Client: Which surface of the target does this antibody cover?

Consultant: It covers a patch of loops and neighbouring strands on a bacterial GFA family protein. Every structure and binding outcome discussed here is a computational prediction, not a measurement.

Client: Here are the sequences, numbered sequentially along each chain rather than by an antibody scheme.

Target: MADVLTGSCLCGGVRFELTEPPLSASYCHCTRCQKRTGTAASPQARIVPGSIRVTGDELVRAYEPPDGFPKAFCSACGSALWSINPDTGQIASIRMSLFDDDPGVRPSYRQFTAYAAEWEPIPDDGLPHYPERPPPQPG

Starting antibody Fv: VH: QITLKESGPTLVKPTQTLTLTCTFSGFSLSTLLLHESWIRQPPGKALEWLASITLDGKKHYNPSLKSRLTVTKDTSKNQVVLTMTNMDPVDTATYYCARGNQYGDDYWGQGTLVTVSS VL: DIQMTQSPSSLSTSVGDRVTITCRASQDVMLVLAWYQQKPGKAPKLLIYNADVLQSGVASRFSGSGSGTDFTFTISSLQPEDVATYFCQQRSELPFTFGQGTKLEIK

The two are predicted to dock like this:
Amino acid sequence: MADVLTGSCLCGGVRFELTEPPLSASYCHCTRCQKRTGTAASPQARIVPGSIRVTGDELVRAYEPPDGFPKAFCSACGSALWSINPDTGQIASIRMSLFDDDPGVRPSYRQFTAYAAEWEPIPDDGLPHYPERPPPQPG
Amino acid sequence: QITLKESGPTLVKPTQTLTLTCTFSGFSLSTLLLHESWIRQPPGKALEWLASITLDGKKHYNPSLKSRLTVTKDTSKNQVVLTMTNMDPVDTATYYCARGNQYGDDYWGQGTLVTVSS
Amino acid sequence: DIQMTQSPSSLSTSVGDRVTITCRASQDVMLVLAWYQQKPGKAPKLLIYNADVLQSGVASRFSGSGSGTDFTFTISSLQPEDVATYFCQQRSELPFTFGQGTKLEIK
Repeated sequence: MADVLTGSCLCGGVRFELTEPPLSASYCHCTRCQKRTGTAASPQARIVPGSIRVTGDELVRAYEPPDGFPKAFCSACGSALWSINPDTGQIASIRMSLFDDDPGVRPSYRQFTAYAAEWEPIPDDGLPHYPERPPPQPG
Repeated sequence: QITLKESGPTLVKPTQTLTLTCTFSGFSLSTLLLHESWIRQPPGKALEWLASITLDGKKHYNPSLKSRLTVTKDTSKNQVVLTMTNMDPVDTATYYCARGNQYGDDYWGQGTLVTVSS
Repeated sequence: DIQMTQSPSSLSTSVGDRVTITCRASQDVMLVLAWYQQKPGKAPKLLIYNADVLQSGVASRFSGSGSGTDFTFTISSLQPEDVATYFCQQRSELPFTFGQGTKLEIK
């Protein structure tokens, strides 16, 4: 039917549409993702720059760490939203939990597993583990 | 309603420092994706992005001009200030302040023409 | 820096005609391309962002298309109030660079 993916925060005040499928998905185990989502790992989808349209921008706020990507959240309901490229302001990756329907991509690796929560074992699901950031794709 | 207005000198001598102030209103503090930007346009020529600053103070500069530019903001006055050192006649342009997000600059001031000559 | 090259640099055509302006980036900018309209003596106005999305309040006769390095801006039926210079801008990486502009006039 429609090939536009949609999603929202918990309260519905922040909504988005994607006009291109996500490029990839992964689990992030870093302590920032654990704290911002309240989970042991955050499944995230990397999107094509320029493929997203957001409504409810006035509710979006971000925590800007000194050495990383700003972390957006809904100021009304607290939902974790996405990371932001600090140089361009472009949305880099979206929390997969925000999609209204199945986005069609699956996490293909786990990153920052050196920081994984000891109280929740990583599943034996065959995904590659990267202790830190994975290497960039060859170009 | 968002409005922006540039203010500062319209005539500057070569080697002097230009200071321009952008005063804005209707600005929402709830969105950290917003940038205040400075863009200039020499007469009859293309627009050139100079600098931007976010609500929380993160700054970016055009690398070709970075050594000459400083952008600051004063939230208590709803102002963003651009300083450009060592002005030269080639810097004669209309200077705009604008507000935007990752998509583009959707609110612009009317612009102020700055002429650099002896 | 990513160079943005527009074509044509000027265009003169009649009311009701279809207008097409192209913009080429020196590097892949994915979909992160905006189009602005600048009327004489005025500040630019954002018309289109992310290559093909109309800014709120912009007339439906304006449209955009393209991805990567090649982008097109179209006015489906030219109106007298569309006399202006049109600029593309990439926002994929700093510094955000503009095309040199296309001046549109009516015969």

What happens with light-chain L to D at position 31 and V to I at position 53?

Consultant: This candidate comes out far behind the start in the prediction. Originally, light-chain L31 lies against target G50 and S51 and makes a backbone hydrogen bond with target P49, while light-chain V53 meets target R53. The edited antibody has no reliable placement, so neither edit can be singled out.

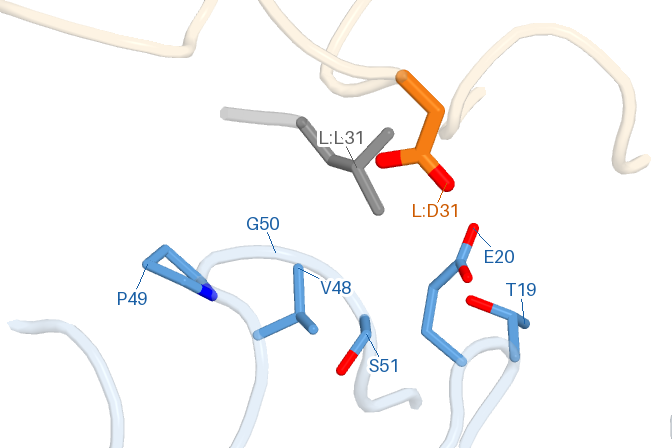
Light-chain L to D at position 31, with the old side chain gray, the new one orange, and target residues including P49, G50 and S51 blue. The close-ups each come from a single predicted structure, whose polar contacts are dashed; a bond that most other predictions lack is treated as absent in the text.

Client: And heavy-chain L to F at position 32 with D to N at position 56?

Consultant: The pair comes out ahead and becomes the running best. Heavy-chain L32 only grazes target V60 and R61, whereas F32 rests on target A62. Heavy-chain D56 puts a negative charge beside target E64; neutral N56 hydrogen-bonds to it instead. Heavy-chain K58 also gains contact with target P86, and heavy-chain H60 a hydrogen bond to target D87. Relieving repulsion plausibly helps, though neither edit is isolated.

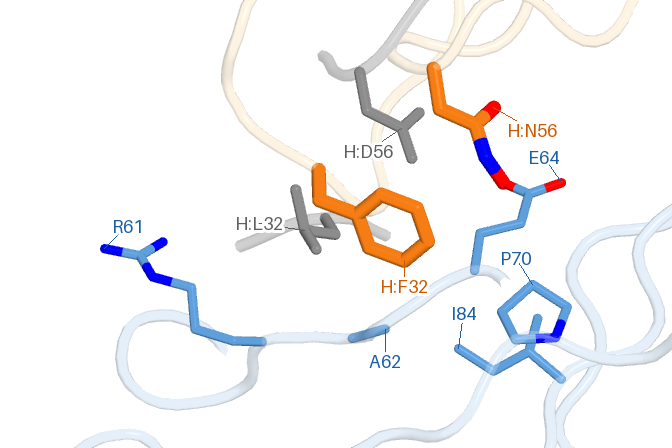
Heavy-chain L to F at position 32 and D to N at position 56, with target A62 and E64.

Client: What about light-chain V to A at position 32 and N to D at position 50?

Consultant: The prediction puts them far behind. In the running best, light-chain V32 touches target P49 and Q90, and light-chain N50 touches target G50. Lost bulk or added charge could be responsible, but there is no dependable arrangement to inspect.

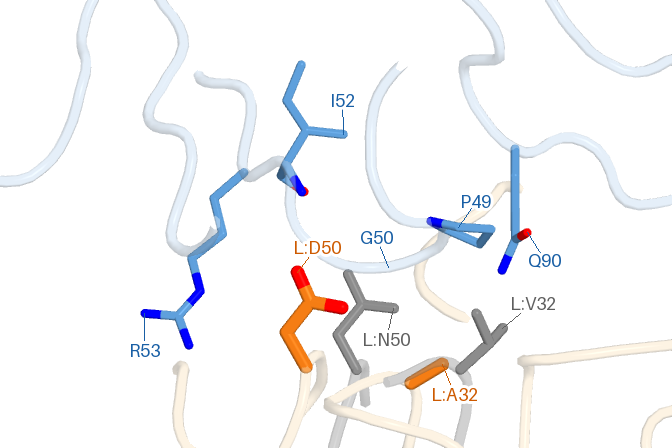
Light-chain V to A at position 32 and N to D at position 50, with target P49, G50 and Q90.

Client: Heavy-chain L to V at position 33 and K to V at position 58?

Consultant: That candidate comes out behind. Heavy-chain L33 brushes target A62 and I84, and heavy-chain K58 leans on target P86. Neither valine keeps a steady contact, perhaps because both are shorter.

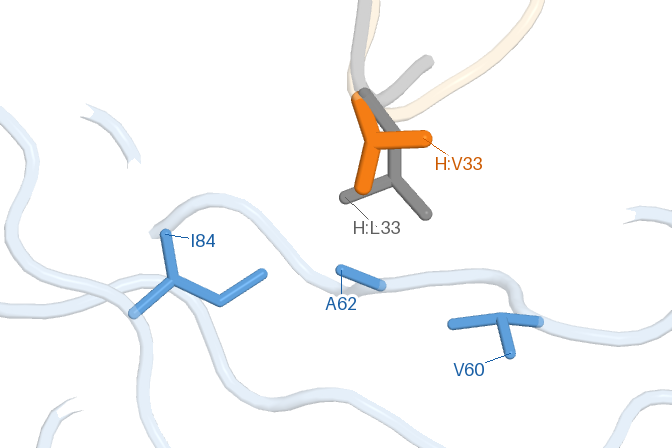
Heavy-chain L to V at position 33, with target V60, A62 and I84.

Client: How does light-chain M to L at position 30 fare?

Consultant: It falls behind in the prediction. Methionine reaches target V48 and P49, while branched leucine reaches only P49. Contacts appear elsewhere, including hydrogen bonds to the target backbone, but apparently do not compensate.

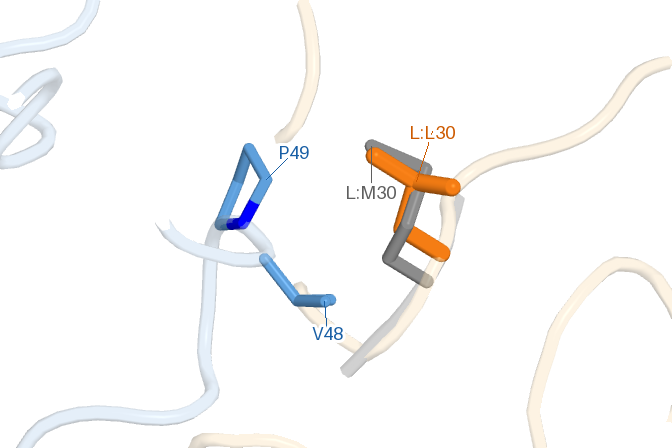
Light-chain M to L at position 30, beside target V48 and P49.

Client: Heavy-chain Y to H at position 103, with light-chain L to R at position 94?

Consultant: Together they come out far behind. Heavy-chain Y103 only skims target I52, V54 and D57, while light-chain L94 sits against target D87. Arginine might seem suited to that aspartate, but the complex is too uncertain to show any pairing or explain the loss.

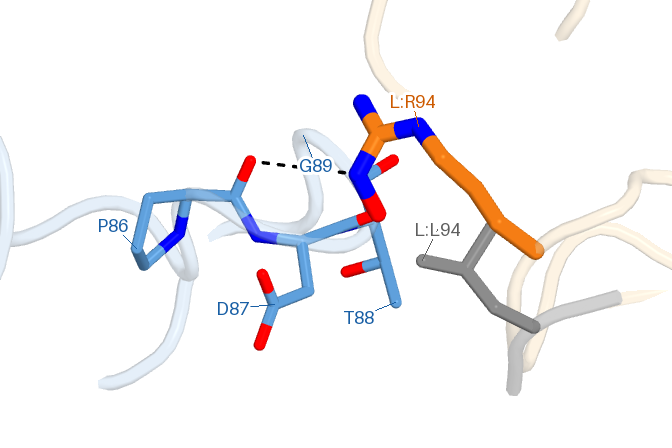
Light-chain L to R at position 94, near target D87 and T88.

Client: What of heavy-chain H to R at position 35?

Consultant: It comes out ahead in the prediction and is carried forward. Histidine has no lasting target contact, whereas arginine hydrogen-bonds to the backbone of target D87. The likely advantage is reach, since arginine carries its donors on a longer side chain.

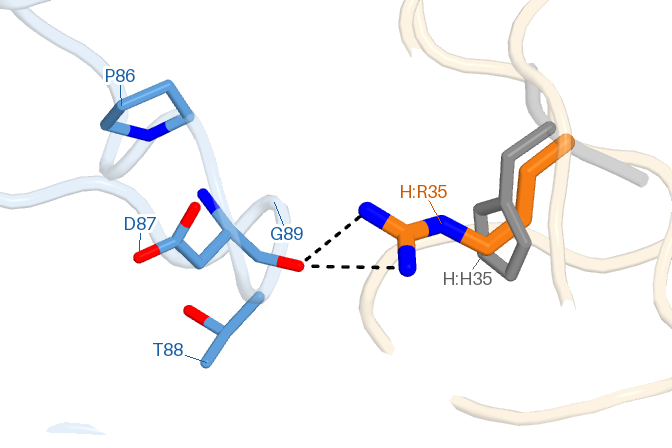
Heavy-chain H to R at position 35, with the target loop from P86 to G89.

Client: And heavy-chain S to P at position 30?

Consultant: The prediction is about level, so serine stays. It only brushes target V60 and R61, and proline makes no steady contact, suggesting little is at stake here.

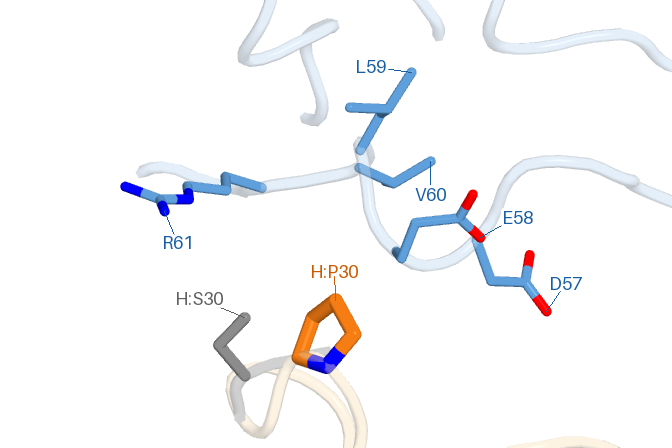
Heavy-chain S to P at position 30, near target V60 and R61.

Client: Heavy-chain K to G at position 58, plus light-chain L to Y at position 94?

Consultant: This candidate lands far behind. The running best has heavy-chain K58 against target P86 and light-chain L94 against target D87, but the candidate cannot be placed with confidence. Glycine may loosen its loop, or tyrosine may fit poorly where leucine sits.

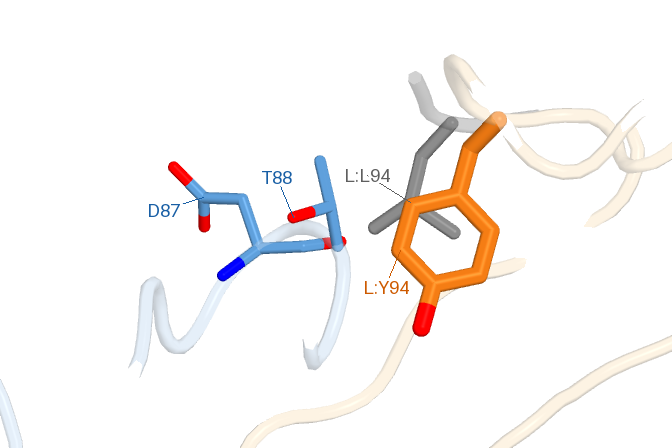
Light-chain L to Y at position 94, with target D87 and T88.

Client: What does heavy-chain L to F at position 33 do?

Consultant: It comes out about even and is not kept. Leucine grazes target I84, while phenylalanine settles on target T88 and G89. Meanwhile heavy-chain Q102 loses its packing against target Q90, so gain and loss may cancel.

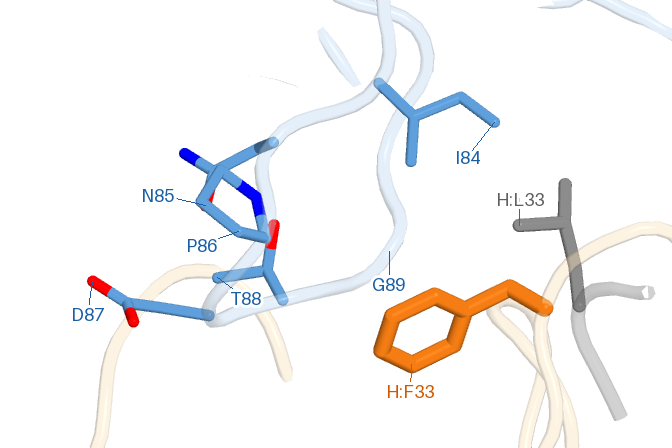
Heavy-chain L to F at position 33, with target I84, T88 and G89.

Client: Heavy-chain T to D at position 31, with light-chain L to N at position 31?

Consultant: They come out far behind in the prediction. The heavy-chain edit swaps a faint contact with target D57 for one with target R61. Light-chain N31 still touches target G50, but loses target S51 and the backbone bond to target P49. Both candidates with a polar replacement for this leucine fare badly, which suggests it matters, although each carries a second edit.

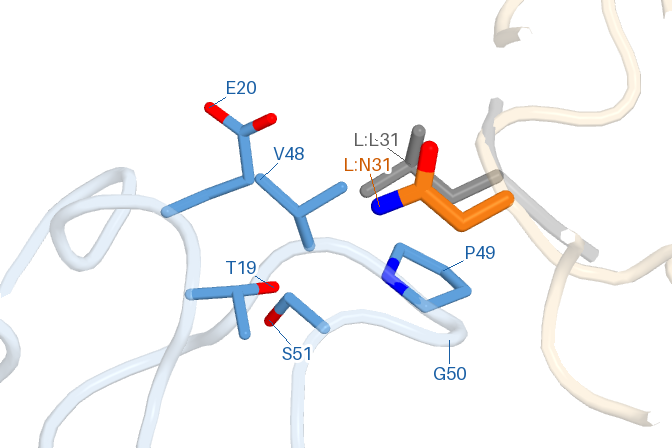
Light-chain L to N at position 31, with target P49, G50 and S51.

Client: How about heavy-chain F to W at position 32?

Consultant: It roughly ties with the running best, so phenylalanine remains. In place of the contact with target A62, tryptophan hydrogen-bonds to target D57 and lies against target V60, W82, I84 and I91. The contacts do not explain why this brings no predicted gain.

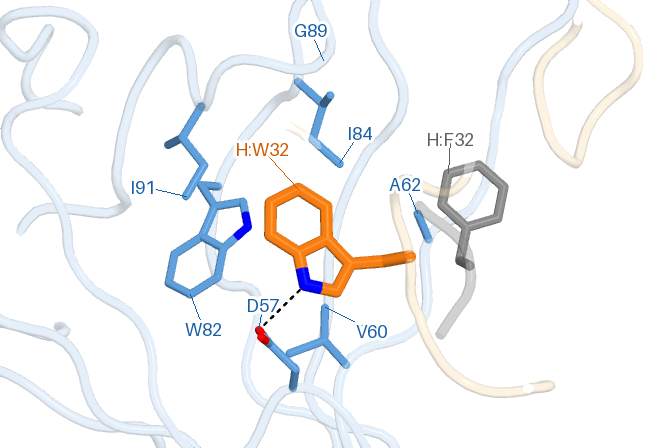
Heavy-chain F to W at position 32, with target D57, V60, A62, W82, I84 and I91.

Client: Heavy-chain L to H at position 55, and light-chain M to Y at position 30?

Consultant: The prediction places this pair ahead, and both edits join the running best. Heavy-chain L55 has no stable target contact, but H55 lies against target E64 and hydrogen-bonds to it, giving the carboxylate another polar partner. Light-chain Y30 covers target V48 and P49, as methionine does. The credit cannot be divided between them.

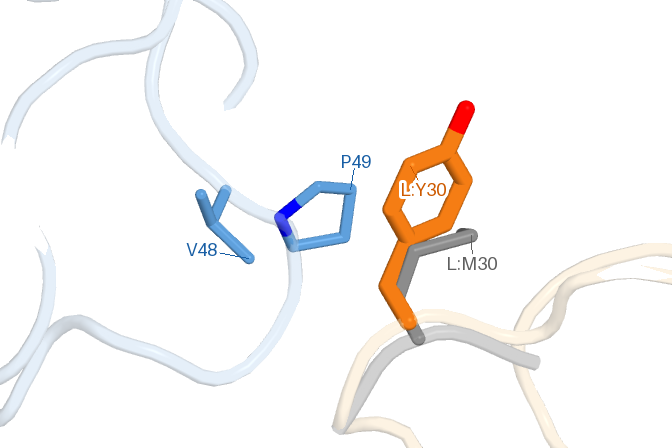
Light-chain M to Y at position 30, beside target V48 and P49.

Client: And heavy-chain K to S at position 58?

Consultant: It comes out about level, and lysine stays. In the running best, lysine forms a salt bridge with target D87, while serine holds no contact. That bridge seems to add little, as is common when water competes for the charges.

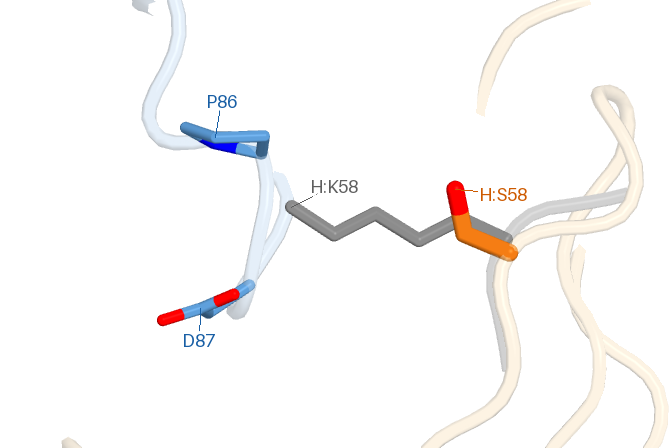
Heavy-chain K to S at position 58, with target P86 and D87.

Client: Light-chain S to K at position 92?

Consultant: The prediction hardly moves, and the edit is dropped. Both side chains merely skim target T88, so the added charge has no evident partner.

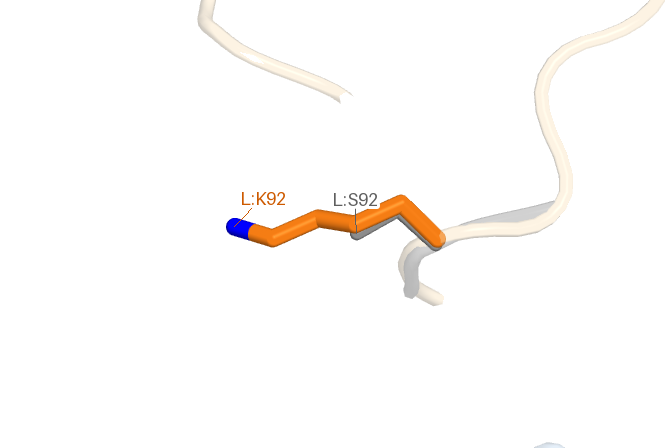
Light-chain S to K at position 92, with no target residue close enough to draw.

Client: What about light-chain V to T at position 53 and S to Y at position 92?

Consultant: They finish about even with the running best, which stands. Light-chain T53 turns a glancing contact with target R53 into packing and a hydrogen bond. Light-chain Y92 rests on target P49, whereas serine grazes target T88. Why these additions bring no advantage is unclear.

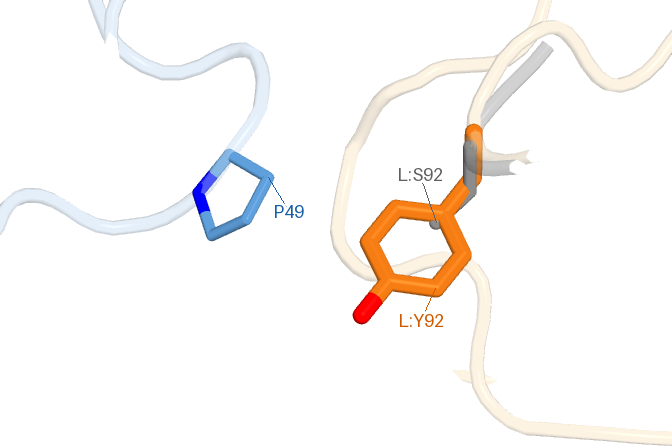
Light-chain S to Y at position 92, with target P49.

Client: Heavy-chain H to L at position 60, with light-chain R to Y at position 91?

Consultant: This candidate comes out behind in the prediction. Heavy-chain L60 still touches target D87 but cannot make histidine's hydrogen bond. Light-chain position 91 only brushes target T88 and Q90 either way. Also lost are the bond from heavy-chain R35 to target D87 and the salt bridge from light-chain D52 to target R53, so a thinner polar network may be the cause.

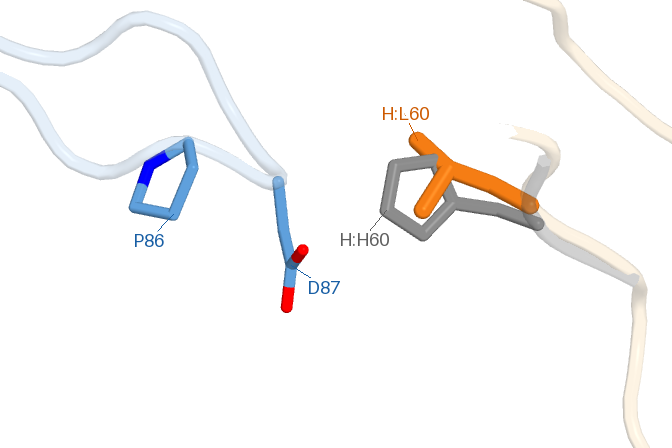
Heavy-chain H to L at position 60, with target P86 and D87.

Client: Which design is best overall?

Consultant: It is the one with heavy-chain F32, R35, H55 and N56 and light-chain Y30. It comes out far ahead of the start, with a confidently predicted interface.

Its sequence: VH: QITLKESGPTLVKPTQTLTLTCTFSGFSLSTFLLRESWIRQPPGKALEWLASITHNGKKHYNPSLKSRLTVTKDTSKNQVVLTMTNMDPVDTATYYCARGNQYGDDYWGQGTLVTVSS VL: DIQMTQSPSSLSTSVGDRVTITCRASQDVYLVLAWYQQKPGKAPKLLIYNADVLQSGVASRFSGSGSGTDFTFTISSLQPEDVATYFCQQRSELPFTFGQGTKLEIK

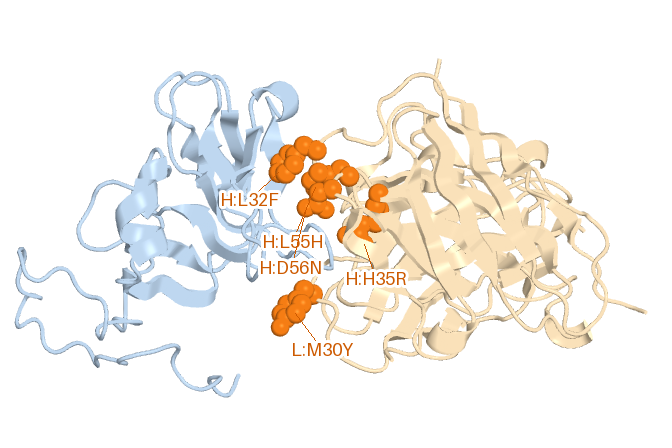
The whole final complex, with the target pale blue, the binder pale orange, and side chains that differ from the start as orange spheres.

Client: So what does this target want from a binder?

Consultant: The predictions favor hydrogen-bond donors at its acidic residues: heavy-chain H55 and N56 at target E64, heavy-chain H60 at target D87, and heavy-chain R35 reaching that residue's backbone. Of these, only R35 is supported by a lone edit.

They also favor nonpolar or aromatic cover from light-chain positions 30 to 32 over target V48 to S51, and an aromatic at heavy-chain 32 near target V60 and A62. Light-chain L94 and F96 and heavy-chain Q102 line the target loop from D87 to Q90.

They disfavor leucine at light-chain 30. Judging only from paired edits, they also argue against an acid facing target E64, polar residues at light-chain 31, arginine or tyrosine at light-chain 94, light-chain A32 with D50, and valines at heavy-chain 33 and 58. Extra contacts alone do not ensure stronger predicted binding.